Q: An arginine juts from a target helix, beside a patch of hydrophobic side chains. The target is a response regulatory domain-containing protein from Burkholderiales, and the binder is a 78-residue helical minibinder.

Target sequence: MPSHQVPVKVFIADDSVLIRNRVAAMLEASAIAVVGQAGTPQASIDGILSTSPDVVVLDVQLEGGQGLEVLRSIRQAAPIVAFVVFSSNSGPAYRKRYVAEGATAFLDKSTEFDQLVHAVKSASEHATN

Starting binder: SRERKERIVERFEELAKRSKSEETASYLYALAFYVEQRGSERLYKAAEKLLDKYGSSEEDLEKLKKKAKELIKEIKAQ

The two are predicted to dock like this:
């Protein structure tokens, strides 16, 4: 597949190695570059800042903390970075909370995994200001 | 069984890696994920039927896209 554009860069913040590997495989099959991954809030924050992704795929629950910590920290430190939340905990309260805090999209792992590539590409196109 | 599930997951992932269509690959990776998370006898049987029929040739992989979408819709409807 030819690419005349710079690939979208994604960081994956999820505490499951299996989930991170599957998300990475799907994104890379779609010419999206996975530039890093981590399972804890602090490692995610550090990794996002060091790899400068266009989009973060963010789990609500991480090892030792909440995805919201990552979202808030990066929104302050690098506000151009877009967030696609990808979570098993997808009730209306979580969706409302993360969208209000600035997430670009919220996807449920159990029913919307097949929409992840589209959501990432869409978020990268609207990741400004 | 656990072995049956793991083999189905591996077969979907192998096909996704060979697919020349980004959209088809995405659906195949999604099916692997859904089989892993939602395994049931009915789902295993449907997945194996799809893989057995469409998993062998490049021509079959494009037909697989439509069938993969249909199976995903079925999974979502429970």
């Amino acid at each position: 597949m030819p690419s005349h554009q710079v690939p979208v860069k994604v960081f994956i913040a999820d505490d499951s190695v299996l989930i991170r590997n599957r998300v990475a495989a799907m994104l890379e099959a779609s010419a999206i570059a996975v530039v890093g991954q981590a399972g804890t809030p602090q490692a995610s924050i550090d990794g996002i800042l060091s790899t400068s992704p266009d989009v973060v795929v963010l789990d609500v629950q991480l090892e030792g903390g909440q995805g919201l910590e990552v979202l808030r920290s990066i929104r302050q430190a690098a506000p151009i970075v877009a967030f696609v939340v990808f979570s098993s905990n997808s009730g209306p309260a979580y969706r409302k909370r993360y969208v209000a805090e600035g997430a670009t999209a919220f996807l449920d792992k159990s029913t919307e995994f097949d929409q992840l590539v589209h959501a990432v590409k869409s978020a990268s196109e609207h990741a400004t200001n | 069984s656990r072995e049956r599930k793991e083999r189905i997951v591996e077969r979907f992932e192998e096909l996704a890696k060979r697919s020349k269509s980004e959209e088809t690959a995405s659906y195949l990776y999604a099916l692997a994920f859904y089989v892993e998370q939602r395994g049931s006898e009915r789902l295993y049987k449907a997945a194996e039927k799809l893989l057995d029929k469409y998993g062998s040739s490049e021509e079959d992989l494009e037909k697989l896209k439509k069938k993969a979408k249909e199976l995903i819709k079925e999974i979502k409807a429970q």

How do they meet?

A: Structures and outcomes alike are computed here, with nothing measured in a lab. That arginine, target Arg22, forms salt bridges with binder Glu13 and Glu36. The binder's second helix supplies most of the interface, laying Tyr29, Phe33 and Tyr34 against the target. Each trial edits the template, meaning the best binder so far.

Q: Does p.Tyr29Val with p.Phe33Trp reduce binding to the target?

A: No, predicted binding holds. In helix 2, the smaller Val29 keeps target Ala25 and Met26 but trades Ala29 for Phe113. The larger Trp33 adds target Arg22, Phe86 and a hydrogen bond to the Lys109 backbone, while some neighbouring packing disappears. Gains and losses may cancel, and the template stays.

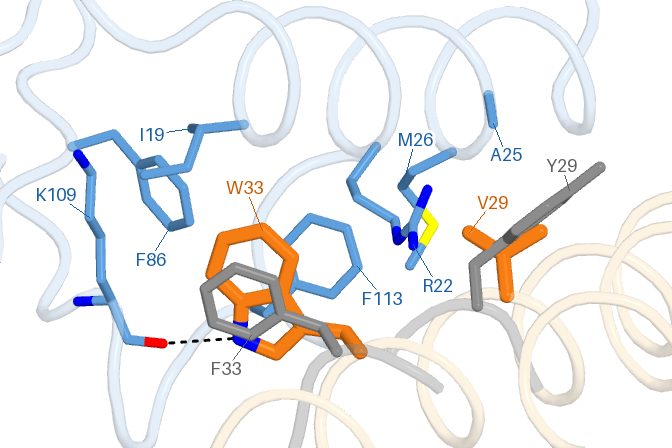
Edits p.Phe33Trp and p.Tyr29Val near target Ile19, Met26 and Phe113, with old side chains gray, new ones orange and target residues blue. Each close-up shows one of several predicted models, with close polar atoms joined by dashes; the description keeps to bonds found in a majority of the models.

Q: How would p.Glu22Ile with p.Lys76Arg change the binder's engagement?

A: It weakens predicted engagement. Binder Glu22 in helix 2 pairs with target Lys121, and binder Lys76 in helix 4 with target Asp114. The variant cannot be placed reliably. Isoleucine cannot form a salt bridge, which may matter, but either edit could be responsible.

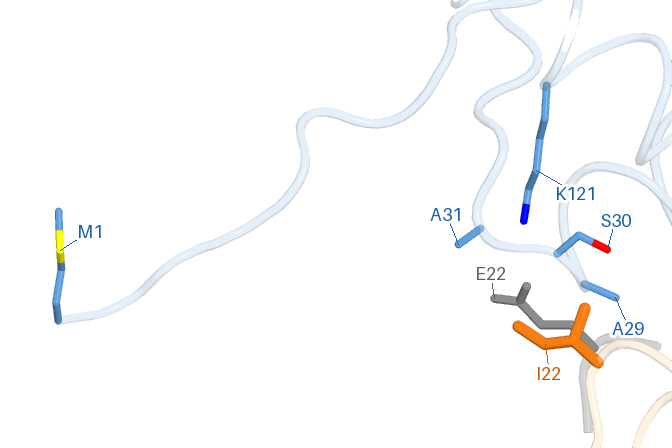
Edit p.Glu22Ile near target Met1, Ser30 and Lys121.

Q: What is the net effect of giving the template p.Tyr34Lys and p.Glu36Trp?

A: A large net loss in predicted binding. Binder Tyr34 lies against the target loop at Ser110 and Thr111, hydrogen bonding to the backbone and to Asp114. The edits remove both that ring and an acid facing target Arg22. Both losses plausibly hurt, though the new arrangement is too uncertain to read.

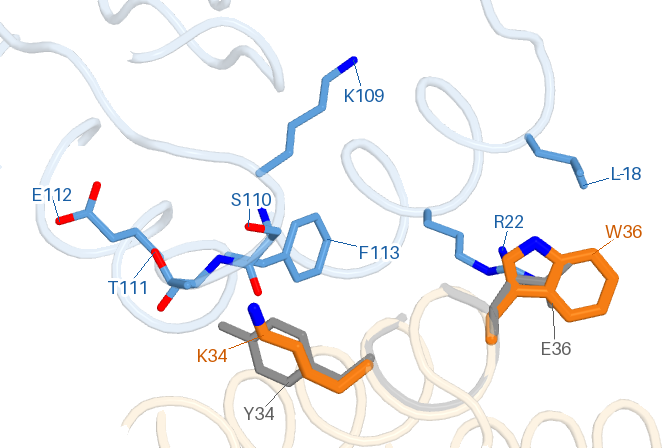
Edits p.Tyr34Lys and p.Glu36Trp laid onto the earlier pose, near target Arg22, Thr111 and Phe113.

Q: For binding, is p.Ser26Val an upgrade or a downgrade?

A: A large predicted upgrade. Binder Ser26, in helix 2, hydrogen bonds to target Ser30, whereas valine rests against target Met26. Covering that greasy side chain probably repays more than a polar bond that water can replace. Binder Ala30 and Ile72 give up some packing, but this variant becomes the template.

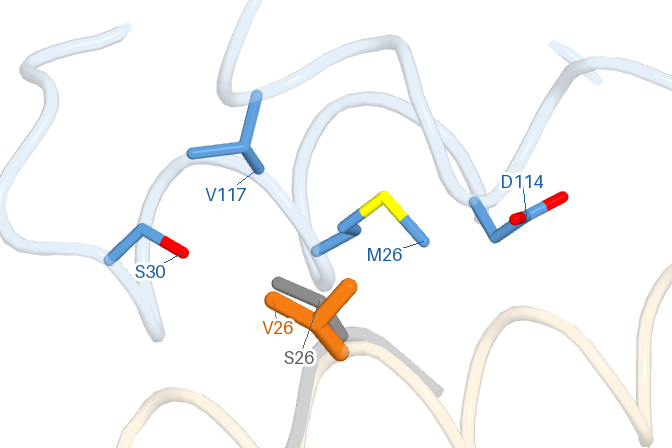
Edit p.Ser26Val near target Met26, Ser30, Asp114 and Val117.

Q: Does p.Tyr44Val with p.Lys66Glu reduce binding?

A: No, it increases predicted binding, and both edits carry forward. Position 44 in helix 3 and position 66 in helix 4 make no lasting contact with the target, before or after. Elsewhere, packing on target Ser110 and a hydrogen bond to the Thr111 backbone are lost, so the contacts do not explain the gain.

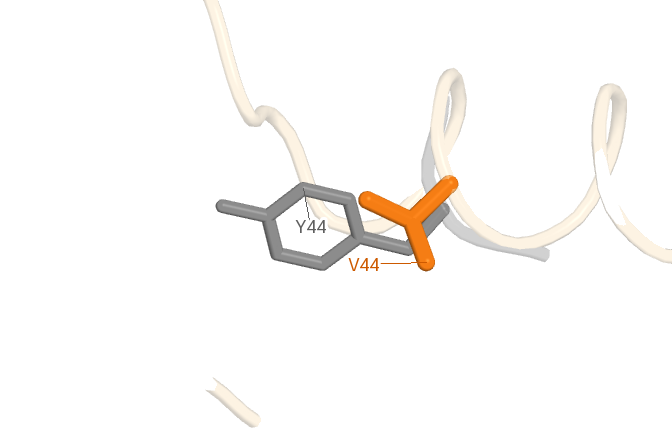
Edit p.Tyr44Val, with no target residue close enough to draw.

Q: How would p.Asp52Glu change engagement?

A: It leaves modelled engagement about the same. This helix 3 side chain grows by one carbon, keeps its charge and still does not engage the target. The template keeps aspartate.

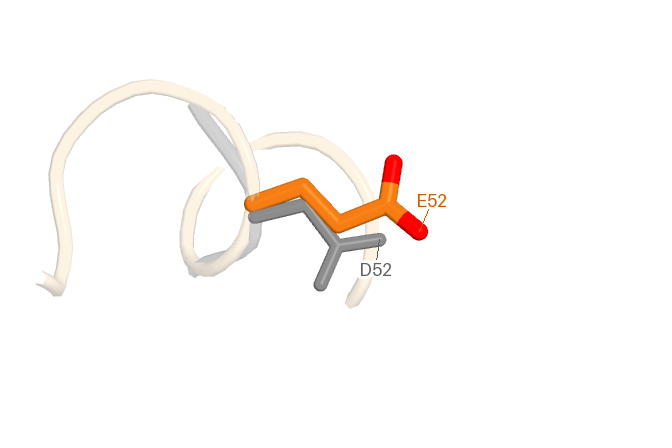
Edit p.Asp52Glu, with no target residue in range.

Q: What is the net effect of p.Lys49Glu with p.Ser56Gly?

A: Essentially none is predicted. One edit reverses a charge in helix 3, and the other removes a loop side chain. Neither position holds on to the target in either form. Binder Lys76 gains a hydrogen bond to the target Thr111 backbone, but the edits are not kept.

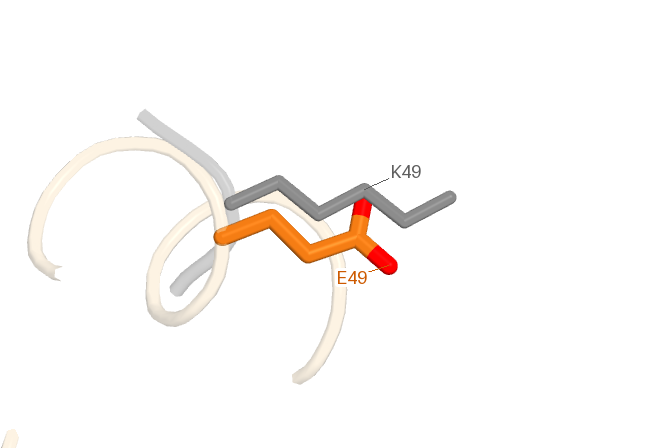
Edit p.Lys49Glu, with no target residue nearby.

Q: Is p.Ser21Asp an upgrade or a downgrade?

A: Neither; it is a predicted sideways move. This loop position just before helix 2 has no settled target partner as serine or aspartate. Binder Arg38 regains packing against target Ser110 without evident benefit, and the template stands.

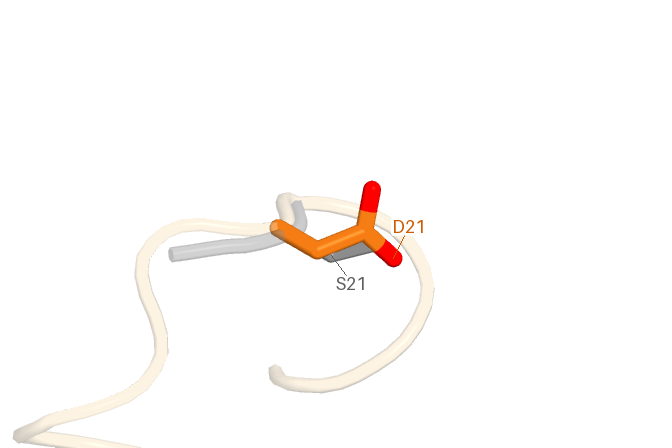
Edit p.Ser21Asp, with no target residue near enough to show.

Q: Does p.Phe33Tyr reduce binding?

A: No, computed binding holds. In the template, Phe33 nestles among target Ile19, Arg22, Phe86 and Phe113. Tyrosine gives up Ile19 and Phe86 but hydrogen bonds to the target Lys109 backbone, as tryptophan does. That bond may offset the lost packing. Phenylalanine stays.

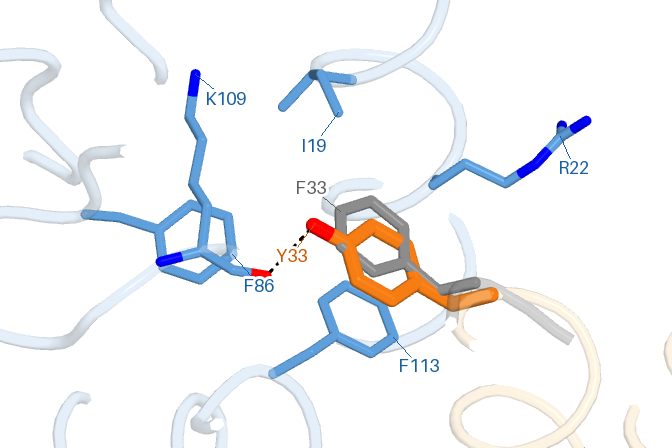
Edit p.Phe33Tyr among target Ile19, Arg22, Phe86, Lys109 and Phe113.

Q: How would p.Phe33Arg with p.Glu36Asp change engagement?

A: It greatly weakens predicted engagement, leaving no dependable picture of the complex. Arginine would bring a charge into the largely hydrophobic pocket, close to the positive target Arg22. Aspartate shortens the acid that reaches target Leu18 and Arg22. Either could be costly.

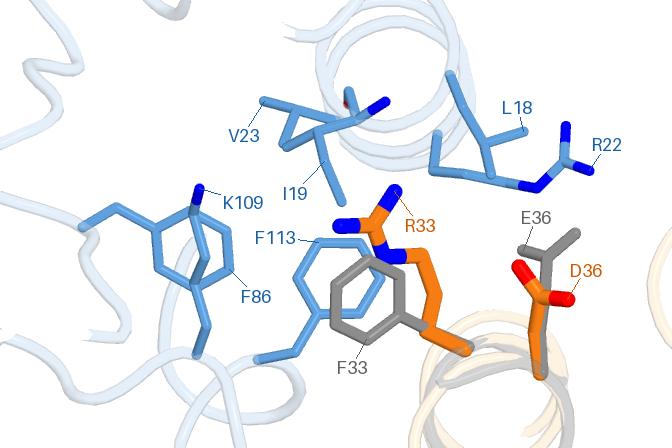
Edits p.Phe33Arg and p.Glu36Asp laid onto the earlier pose, near target Leu18, Ile19, Arg22 and Phe113.

Q: What is the net effect of p.Tyr27Ala?

A: A net loss in predicted binding. Binder Tyr27, in helix 2, leans on target Asp114, and alanine loses that contact. Binder Val26 also parts from Asp114, and binder Glu36 from target Leu18, so the ring may help seat the whole helix.

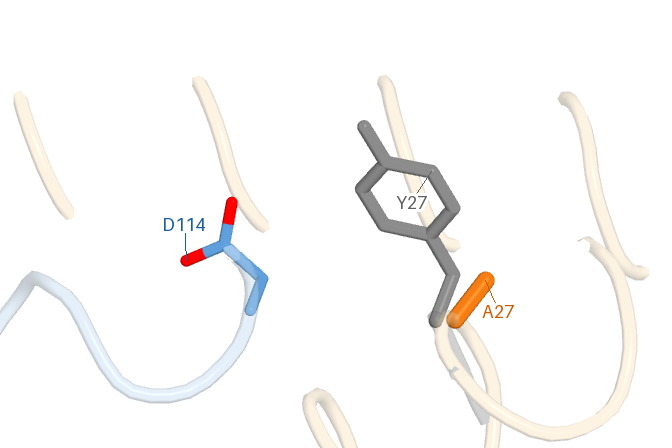
Edit p.Tyr27Ala beside target Asp114.

Q: Is p.Ser56Leu an upgrade or a downgrade?

A: A predicted downgrade. Neither side chain at this loop position engages the target, and the only contact change is added packing of binder Arg38 on target Ser110, which does not explain it. Since glycine is tolerated here alongside p.Lys49Glu, the loop may dislike hydrophobic bulk.

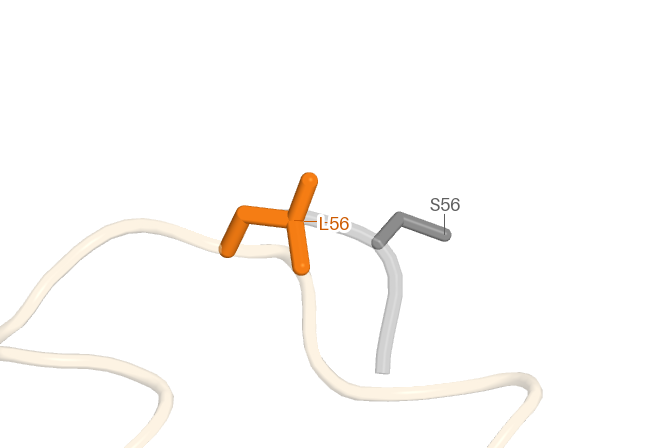
Edit p.Ser56Leu, with the old binder laid onto the new pose and no target residue nearby.

Q: Does p.Glu13Asp with p.Glu36Arg reduce binding?

A: Yes, it sharply reduces predicted binding. In helix 1, Asp13 keeps the salt bridge to target Arg22 but no longer packs against it. Binder Arg36 still touches target Leu18, yet replaces a salt bridge with a like charge beside Arg22. Repulsion is the likelier cause, though neither edit is tested alone.

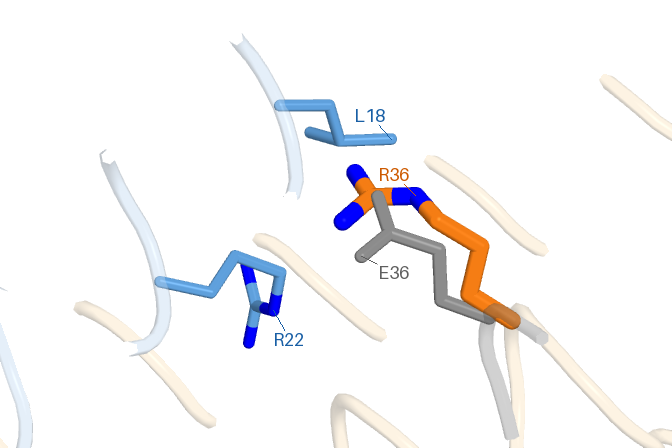
Edit p.Glu36Arg near target Leu18 and Arg22.

Q: How would p.Val26Thr change engagement?

A: It leaves predicted engagement roughly unchanged, so valine stays. Threonine keeps contact with target Met26 and Asp114 while losing Val117. It has valine's branched shape and serine's hydroxyl, which suggests that branched bulk against Met26 matters more than being wholly nonpolar.

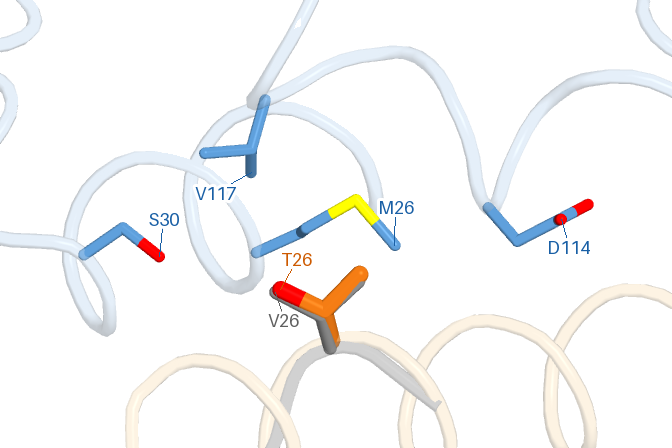
Edit p.Val26Thr near target Met26, Asp114 and Val117.

Q: What is the net effect of p.Glu13Ala with p.Phe33Leu?

A: A large net loss in computed binding, with no trustworthy placement of the binder. Alanine cannot pair with target Arg22. Leucine is hydrophobic but lacks the broad ring that meets target Phe86 and Phe113, so it may fill the pocket poorly. The two effects cannot be separated.

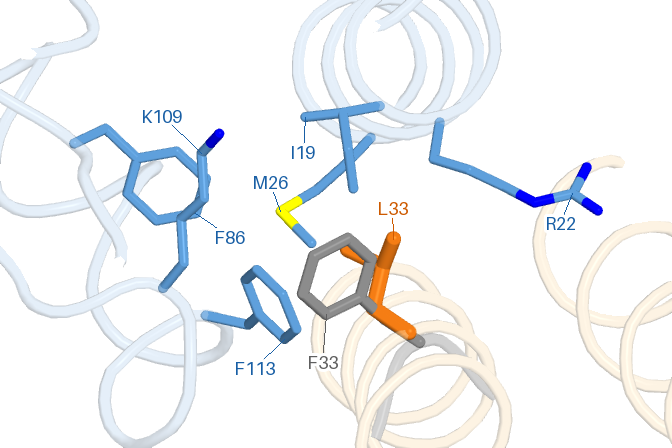
Edit p.Phe33Leu among target Ile19, Arg22, Phe86 and Phe113.

Q: Is p.Ala30Phe with p.Ile75Ser an upgrade or a downgrade?

A: A steep predicted downgrade. Binder Ala30, in helix 2, sits against target Asp114, where a ring may not fit. Binder Ile75, in helix 4, only grazes target Ser110, but serine there might loosen the binder's own fold. The variant's position is uncertain, so both remain inferences.

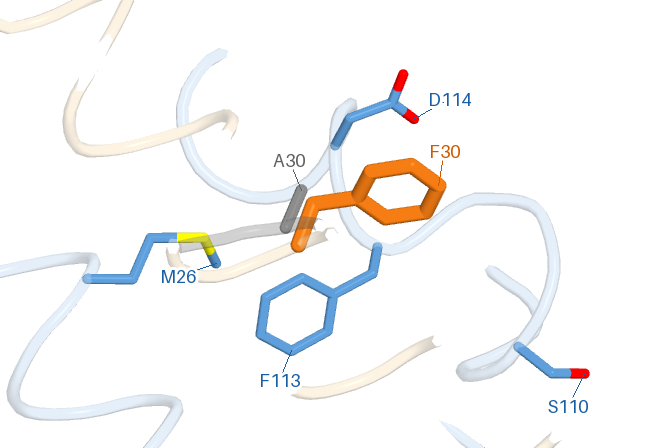
Edit p.Ala30Phe near target Met26, Phe113 and Asp114.

Q: Does p.Tyr34Phe with p.Glu36Asn reduce binding?

A: Yes, predicted binding falls greatly. Phe34 still lies against the target, but without the hydroxyl it loses the hydrogen bonds to the target backbone from Thr111 to Asp114, and to the Asp114 side chain. Neutral Asn36 merely brushes target Arg22, with the salt bridge gone. Packing apparently cannot cover this combined polar loss.

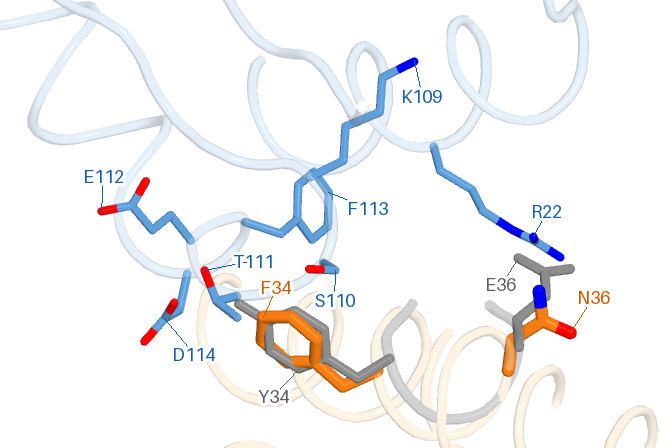
Edits p.Tyr34Phe and p.Glu36Asn near target Arg22 and Lys109 through Asp114.

Q: Which design comes out best overall?

A: The one carrying p.Ser26Val, p.Tyr44Val and p.Lys66Glu. It is predicted to bind far better than the start, with a confidently modelled interface.

Final binder: SRERKERIVERFEELAKRSKSEETAVYLYALAFYVEQRGSERLVKAAEKLLDKYGSSEEDLEKLKEKAKELIKEIKAQ

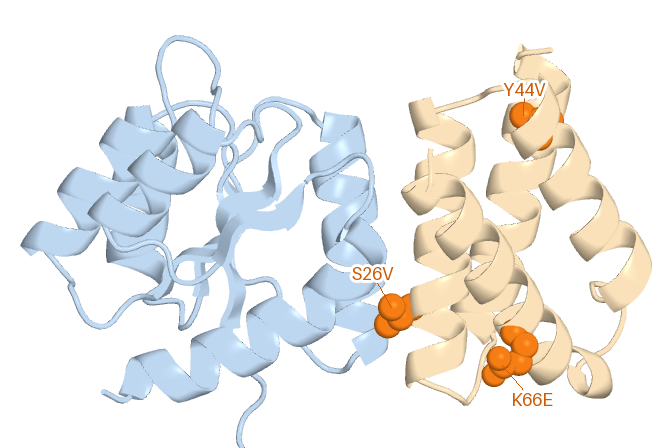
The whole final complex, target pale blue and binder pale orange, with side chains that differ from the start as orange spheres.

Q: What does this target want from a binder?

A: The predictions favor a helix with a hydrophobic middle and polar anchors around it. Single edits give the clearest evidence: a small branched residue, valine or threonine, at binder position 26 against target Met26, and tyrosine over alanine at 27 against target Asp114. Binder position 33 accepts phenylalanine or tyrosine beside target Phe113, and tryptophan in a paired edit.

Paired edits suggest the rest. They favor binder Glu13 and Glu36 around target Arg22, binder Tyr34 with its hydroxyl on the target backbone, and a small residue at binder position 30. They also favor keeping binder Glu22 and Lys76 opposite target Lys121 and Asp114.

The predictions argue against positive charge near target Arg22, losing the rings at binder positions 33 and 34, and leucine at binder position 56. Positions away from the interface still deserve attention, since they can shift predicted binding in either direction.